A lone histidine sits on a strand of the bacterial antitoxin HicB, with aspartates and glutamates nearby and greasy side chains in between. This mixed surface is the target for a nanobody. The structures and binding effects described here are all computed, and none has been measured.

The target sequence: MLTYKDYIAKISFDEDENIFHGEIINLRDVITFQGSSVDELKKAFVESVDDYLNFCKTRNEKPDTPLNGFVSLQIPLDTQKKLYNAAKLSGKEFDEWAVDTLQKQAVV

The starting nanobody: QVQLVESGGGLVQAEGSLRLSCLVSGDVQIGATMGWYRQAPGKQREFVARILSNGKTGYADSVRGRFTISKDNSKKTLYLQMGSLQPEDTAVYYCRLRSRDVYWGQGTQVTVSS

Here is the predicted structure of the unmutated complex.
């Protein structure tokens, strides 16, 4: 898998076009690229990510980020205080307590 | 969802010209490859021409020098200018778009009489 600026690409062979096809994975926006050689494909990958980021910037839109195990949450202050107190009472570091708690609540 | 609608096919005499169009509608697709394929009766569908997202083009040997692929992003339209047409160019011509998924048009008939 190719990685650039935390974006990850899956590569496949397009038999109809006889060319390599790349797709950025774990992303809601659809971003693809192509190349006829390894070097072309790697260049196209980097360019497609940079083009996407520039496109988002010029539109004042936050670029979609792939799932990588990190999240950032804006939490109301009263709730934040309660969460920190709960972790403290449990005797766990906040990050450990929060991950454990979220895992228990995650129902598909 | 993406929809592709071809137009511009018809009957033309040998050495004539036609211009095919493919109107793209639906969801925005970043970095898609577009192209034309054709299928004559009793034969496999074959590659004719493609245009990559960066504008690079490619052609089958049988049409190189006679056909020109182009696109107009503002009109969301793919074109195939076909010149010096011969009876062996007779086929149903299909528009193809590849992004995450592959999309095909319904096809437009081109018939070249001798």
């Amino acid at each position: 898998m190719l990685t650039y600026k935390d974006y990850i690409a899956k590569i496949s062979f397009d038999e109809d076009e006889n060319i390599f096809h790349g797709e950025i994975i774990n992303l809601r926006d659809v971003i693809t690229f192509q190349g006829s050689s390894v070097d072309e494909l790697k260049k196209a990958f980097v360019e497609s990510v940079d083009d996407y980021l520039n496109f988002c910037k010029t539109r004042n839109e936050k670029p979609d980020t792939p799932l990588n195990g990190f999240v950032s949450l804006q939490i109301p202050l009263d709730t934040q205080k309660k969460l920190y107190n709960a972790a403290k009472l449990s005797g766990k570091e906040f990050d450990e307590w929060a991950v454990d708690t979220l895992q228990k609540q995650a129902v598909v | 969802q993406v929809q592709l609608v071809e137009s511009g096919g018809g009957l033309v005499q040998a050495e004539g010209s036609l211009r095919l169009s493919c109107l793209v509608s639906g969801d925005v697709q970043i970095g898609a490859t577009m192209g034309w394929y054709r299928q004559a009766p009793g034969k496999q569908r074959e590659f004719v021409a493609r245009i990559l997202s960066n504008g690079k083009t490619g052609y089958a040997d049988s049409v190189r020098g006679r056909f020109t692929i182009s696109k107009d992003n503002s009109k969301k339209t793919l074109y195939l200018q076909m010149g010096s047409l011969q009876p062996e160019d007779t086929a149903v011509y299909y528009c193809r778009l590849r992004s995450r998924d592959v999309y095909w048009g319904q096809g437009t008939q081109v018939t070249v009489s001798s």

Residues are numbered sequentially along each chain, without an antibody numbering scheme. Initially, the binder's CDR1 loop hydrogen-bonds to target Thr32 and Gln34, while arginines from CDR2 and CDR3 meet target Asp14, Asp16, Glu17 and Glu23. Each variant is compared with the working design, the best so far.

What happens with glycine 31 to asparagine in CDR1, arginine 50 to glutamate in CDR2 and arginine 98 to methionine in CDR3?

Prediction: The variant comes out behind, with no reliable pose. Gly31 bonded to target Thr32 and Gln34, and the arginines formed salt bridges with target Glu17 and Asp14. Placing a negative charge beside Glu17 may hurt, but the mutations cannot be separated.

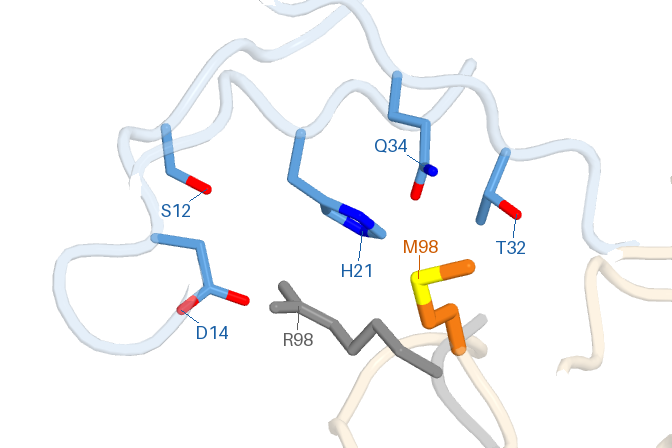
Arginine 98 to methionine near target Asp14 and His21, with the old side chain gray, the new one orange and target residues blue. Dashes in these pictures mark polar contacts in a single prediction; the text goes by what most predictions agree on, which may be fewer bonds.

How does leucine 52 to glutamine fare in CDR2?

Prediction: It comes out level and is not kept. Leucine rests against target Ile19 and Gln34, while glutamine touches only Ile19. The position seems to tolerate a polar side chain of similar size.

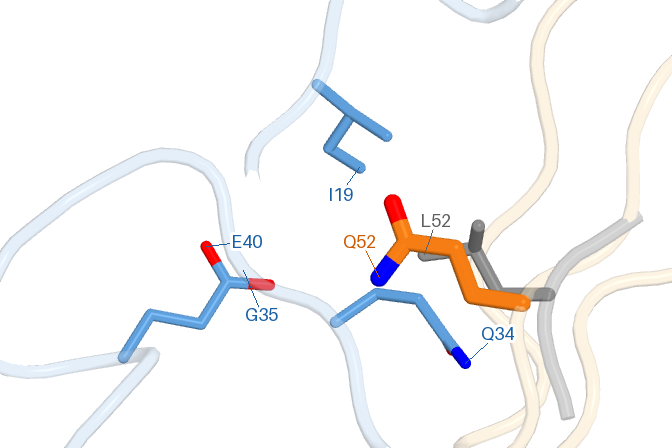
Leucine 52 to glutamine, with target Ile19 and Gln34.

What about threonine 33 to arginine in CDR1?

Prediction: This variant comes out ahead and becomes the working design. Threonine offered a hydrogen bond to target Gln34. Arginine lies against that residue, hydrogen-bonds to target His21 and forms salt bridges with Asp14 and Glu17. Its reach and positive charge probably outweigh the losses nearby, which include salt bridges from binder Arg50 and Arg96.

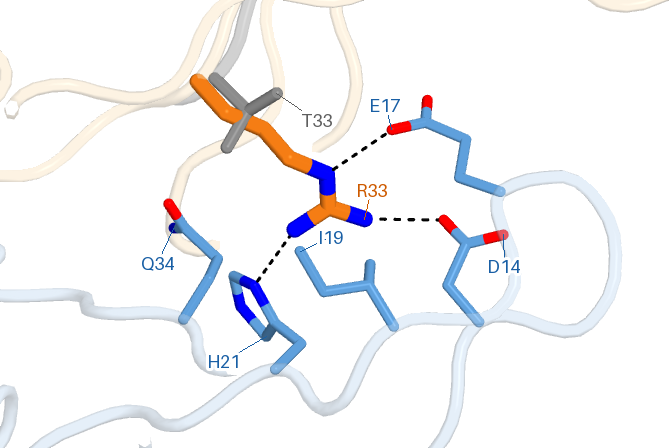
Threonine 33 to arginine among target Asp14, Glu17, His21 and Gln34.

Does isoleucine 30 to leucine, also in CDR1, make a difference?

Prediction: The two designs finish even, so isoleucine stays. Both residues hold target Thr32 through their backbone, which an exchange of similar side chains leaves intact.

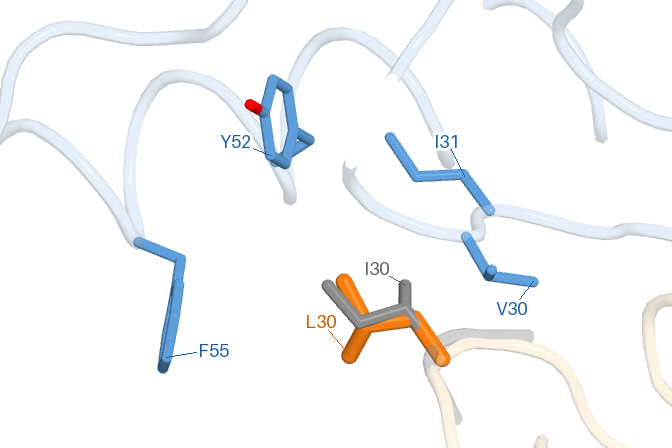
Isoleucine 30 to leucine near target Val30, Tyr52 and Phe55.

What follows from glycine 31 to serine and alanine 32 to leucine in CDR1, plus leucine 52 to tyrosine in CDR2?

Prediction: The combination comes out far behind and yields no dependable pose. All three positions lie by target Gln34, and all three residues grow, so crowding is a plausible cause.

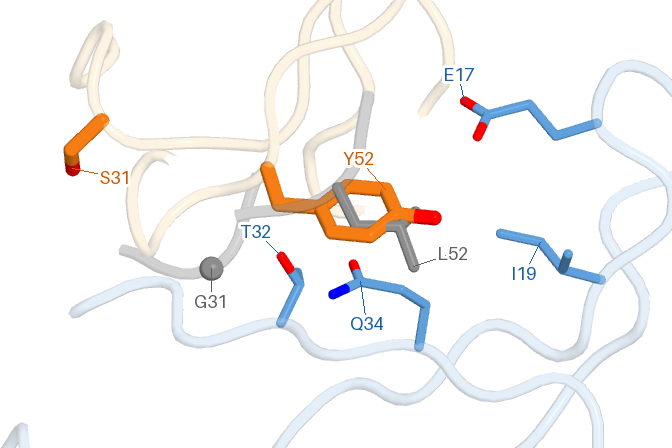
Leucine 52 to tyrosine and glycine 31 to serine, with target Ile19, Thr32 and Gln34.

How do arginine 33 to tyrosine, arginine 50 to lysine and serine 99 to leucine fare, one in each CDR?

Prediction: Together they land far behind, and the placement of the binder becomes uncertain. Tyrosine cannot reproduce Arg33's salt bridges, which may matter. However, Arg50 also touched target Glu17 and Ile19, and Ser99 bonded to target His21, so the blame cannot be assigned.

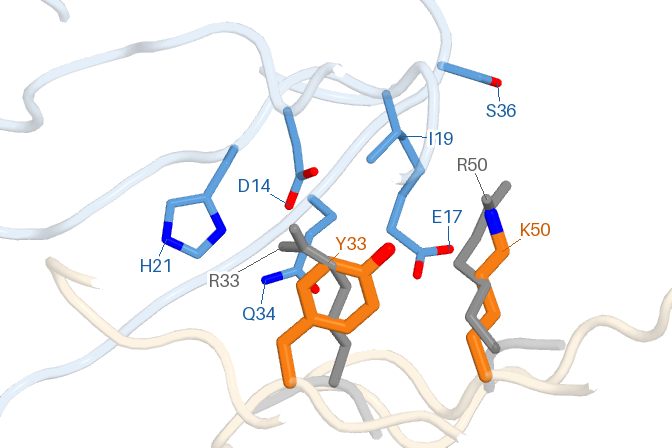
Arginine 33 to tyrosine and arginine 50 to lysine near target Asp14, Glu17 and Ile19.

What does lysine 56 to histidine do in CDR2?

Prediction: It comes out about even, and lysine remains. The salt bridge to target Glu40 disappears and histidine finds no steady partner, suggesting that this pairing contributes little.

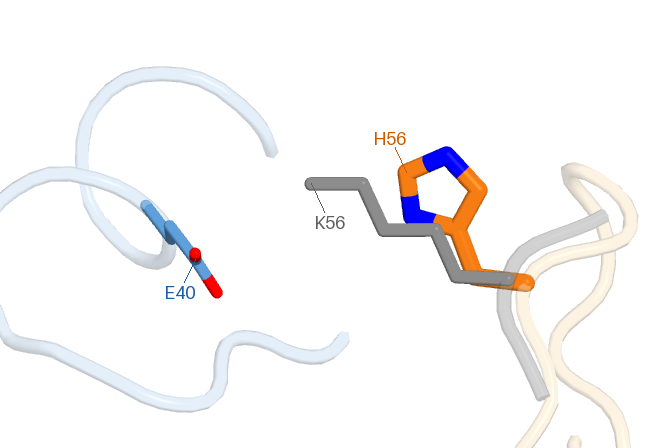
Lysine 56 to histidine beside target Glu40.

What if arginine 33 to lysine in CDR1 accompanies serine 99 to glutamine and arginine 100 to valine in CDR3?

Prediction: This variant falls far behind, without a trustworthy pose. Lysine keeps the charge but lacks arginine's broad hydrogen-bonding tip, and valine cannot form Arg100's salt bridge with target Glu23. Either could contribute, as could the larger residue at 99.

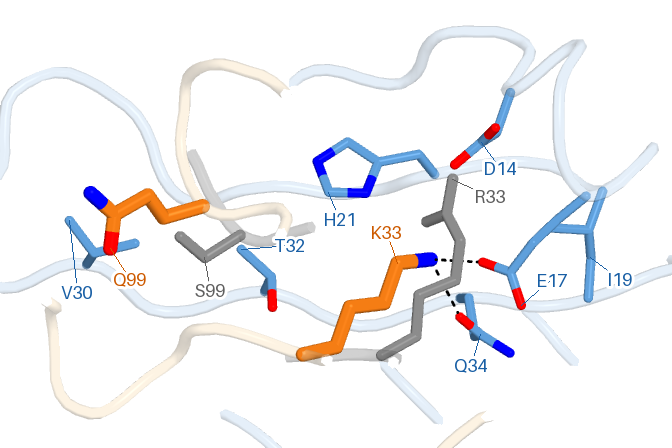
Arginine 33 to lysine and serine 99 to glutamine, with target Asp14, Glu17, His21 and Val30.

How about arginine 100 to glutamine on its own?

Prediction: Glutamine comes out behind. Arginine lies along target Glu23 and Val30, pairs with the charge of Glu23 and bonds to the Leu27 backbone. The shorter, neutral glutamine keeps only the Val30 contact, so charge and length both look useful.

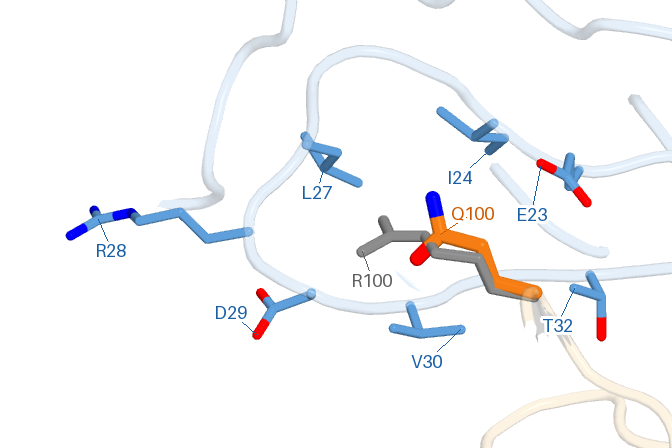
Arginine 100 to glutamine near target Glu23, Leu27 and Val30.

What comes of isoleucine 30 to valine, leucine 52 to valine and arginine 100 to tyrosine, spread across the three CDRs?

Prediction: The working design stays ahead of this variant. Binder position 30 loses its backbone bonds to target Thr32, position 52 no longer reaches target Ile19, and position 100 gives up its salt bridge. Any of these losses could count.

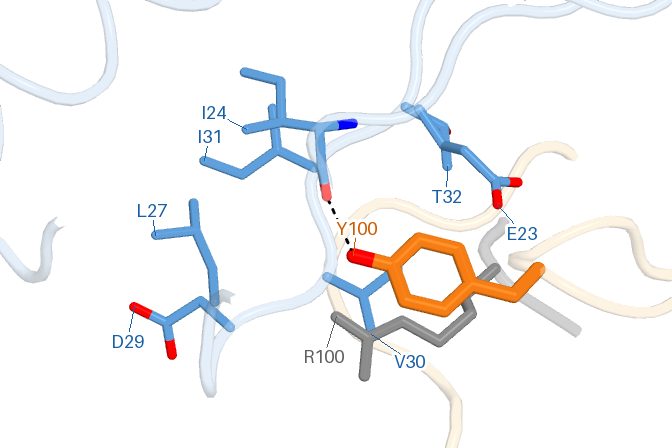
Arginine 100 to tyrosine, with target Glu23, Ile24, Val30 and Thr32.

And arginine 100 to tyrosine alone?

Prediction: It also comes out behind. The ring lies against target Glu23, Val30 and Thr32, and a hydrogen bond forms to the Ile24 backbone. Binder Arg98 even picks up a salt bridge to Glu23. As with glutamine, though, the remaining contacts apparently cannot replace a positive charge at position 100.

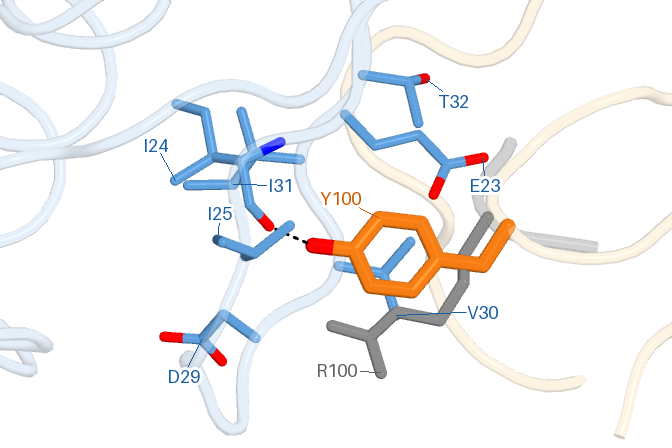
Arginine 100 to tyrosine as a single mutation, near target Glu23, Ile24 and Val30.

What happens when glutamine 29 to proline and isoleucine 30 to arginine in CDR1 join leucine 52 to glutamine in CDR2?

Prediction: The trio comes out ahead, and all three are carried forward. Proline settles against target Val30, which glutamine only grazed, and may stiffen the loop. Arg30 keeps the backbone bonds to target Thr32 and adds a salt bridge to target Asp51. Gln52 preserves leucine's contacts, while binder Ser53 gains hydrogen bonds to target Gln34. No single mutation can claim the gain.

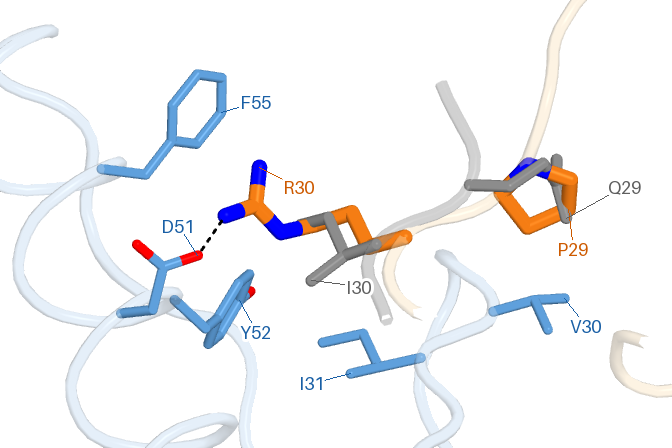
Isoleucine 30 to arginine and glutamine 29 to proline, with target Val30, Asp51 and Phe55.

How does arginine 50 to histidine do in CDR2?

Prediction: Histidine comes out ahead and joins the working design. Arginine had regained its salt bridge to target Glu17 and also bonded to that residue's backbone. Histidine hydrogen-bonds to Glu17 and still rests against it and target Ile19, while binder Arg33 gains contact with Ile19. With Arg33 and Arg96 already pairing with Glu17, a compact polar ring may fit better than another long cation.

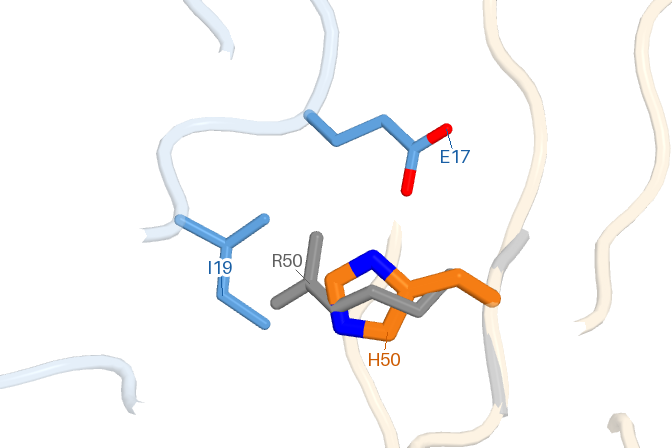
Arginine 50 to histidine beside target Glu17 and Ile19.

What is the effect of arginine 96 to tyrosine in CDR3?

Prediction: Neither design pulls ahead, so arginine stays. Salt bridges to target Asp14 and Glu17 give way to a hydrogen bond with Glu17. Binder Arg33 serves both acids, which may explain the tolerance.

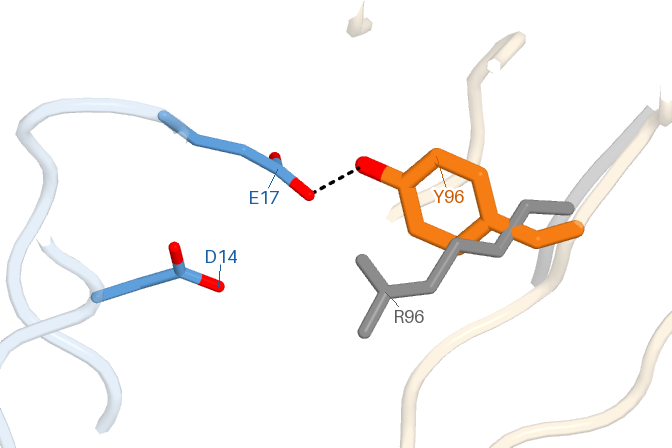
Arginine 96 to tyrosine near target Asp14 and Glu17.

What about serine 99 to tyrosine in the same loop?

Prediction: This one comes out behind. Serine by now only brushes the target, whereas tyrosine presses against target Val30. Binder Pro29 loses its own Val30 contact, and Arg30 loses its backbone bonds to target Thr32. The ring appears to displace CDR1.

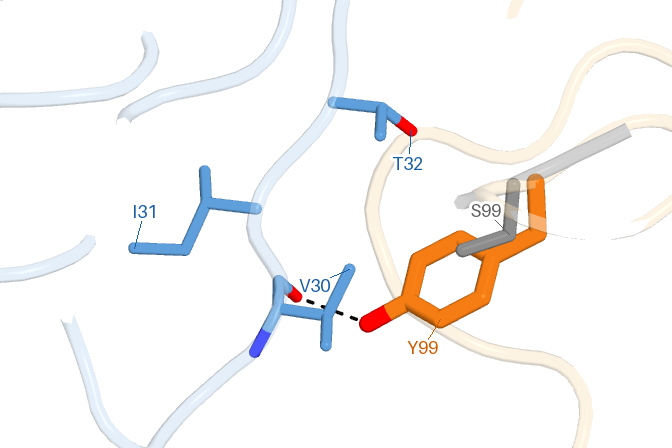
Serine 99 to tyrosine, with target Val30, Ile31 and Thr32.

How does alanine 32 to leucine fare by itself in CDR1?

Prediction: Leucine puts the variant behind. Both residues make only glancing contact with target Thr32 and Gln34, so the contacts do not explain the drop.

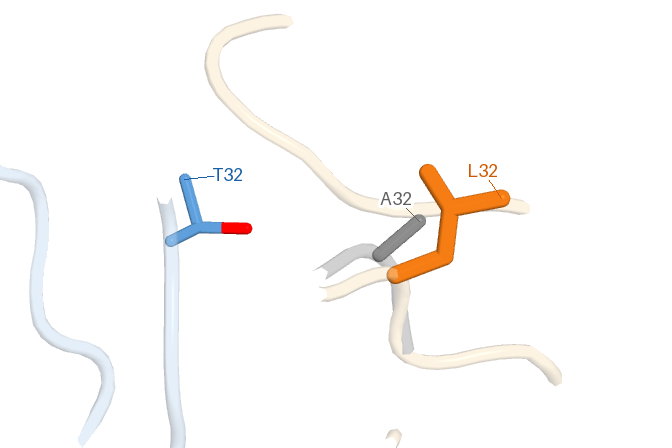
Alanine 32 to leucine near target Thr32.

What results from histidine 50 to leucine and serine 53 to tyrosine in CDR2, with arginine 98 to histidine in CDR3?

Prediction: The set comes out behind. Leu50 keeps the packing but cannot hydrogen-bond to target Glu17. Tyr53 trades a side-chain bond to target Gln34 for one to Glu47 and reaches target Phe33 and Ala44. His98 lies against target His21, as arginine did. The lost polar bonds may outweigh the new packing, though no mutation is isolated.

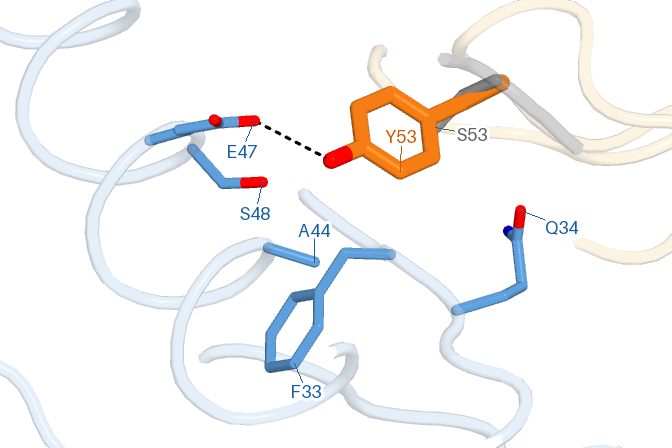
Serine 53 to tyrosine among target Phe33, Gln34, Ala44 and Glu47.

What does arginine 30 to methionine change in CDR1?

Prediction: The result is about level, and arginine is retained. Its salt bridge to target Asp51 is already absent from the working design. Methionine adds packing against target Asp51 and Tyr52 and keeps the bonds to target Thr32, again suggesting that the backbone matters most here.

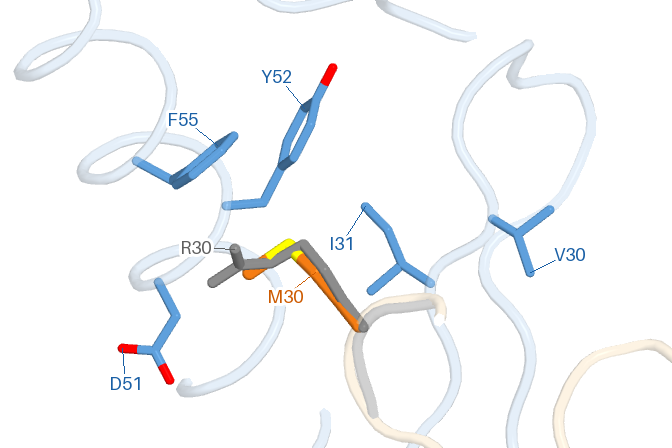
Arginine 30 to methionine near target Asp51, Tyr52 and Phe55.

And proline 29 to phenylalanine, next door?

Prediction: Phenylalanine comes out behind. It makes no lasting contact, whereas proline sat against target Val30. Backbone bonds from binder Arg30 to target Thr32 and from Gly31 to target Gln34 also vanish, suggesting that proline helps hold the loop in position.

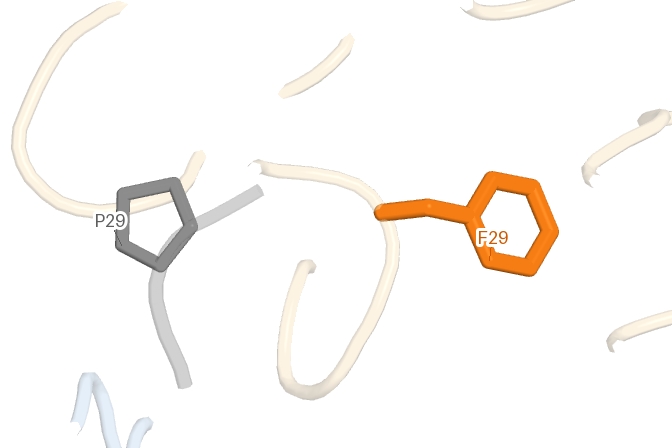
Proline 29 to phenylalanine, with the previous binder overlaid on the new pose.

The best design overall carries glutamine 29 to proline, isoleucine 30 to arginine, threonine 33 to arginine, arginine 50 to histidine and leucine 52 to glutamine. It comes out far ahead of the starting nanobody in the prediction, with a confidently modelled interface.

Its sequence: QVQLVESGGGLVQAEGSLRLSCLVSGDVPRGARMGWYRQAPGKQREFVAHIQSNGKTGYADSVRGRFTISKDNSKKTLYLQMGSLQPEDTAVYYCRLRSRDVYWGQGTQVTVSS

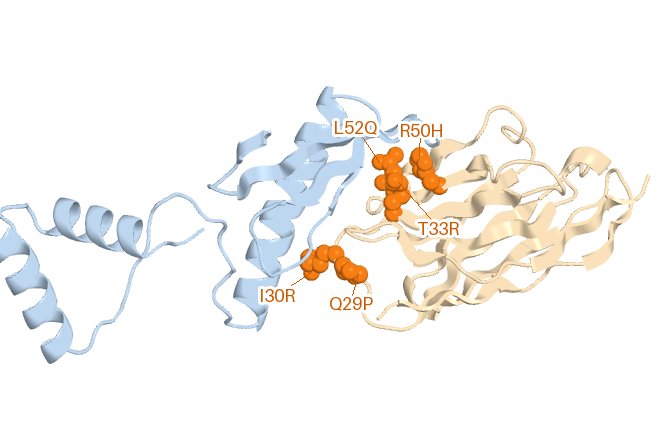
The whole final complex, with the target pale blue, the binder pale orange and side chains that differ from the start shown as orange spheres.

For this target, the predictions favor arginine at binder position 33, reaching target Asp14, Glu17 and His21, and another at 100, facing target Glu23. At 50, they prefer a histidine that hydrogen-bonds to target Glu17 and touches Ile19. They also favor keeping the backbone of binder residues 30 and 31 against target Thr32 and Gln34, with proline at 29 and small residues at 32 and 99.

Binder position 30 accepts several long or branched side chains, 52 takes leucine or glutamine, and the charges at 56 and 96 each look dispensable. The changes to avoid are neutral replacements for Arg100 and bulky residues at 29, 32 or 99, especially where a new contact comes at the cost of CDR1's backbone bonds.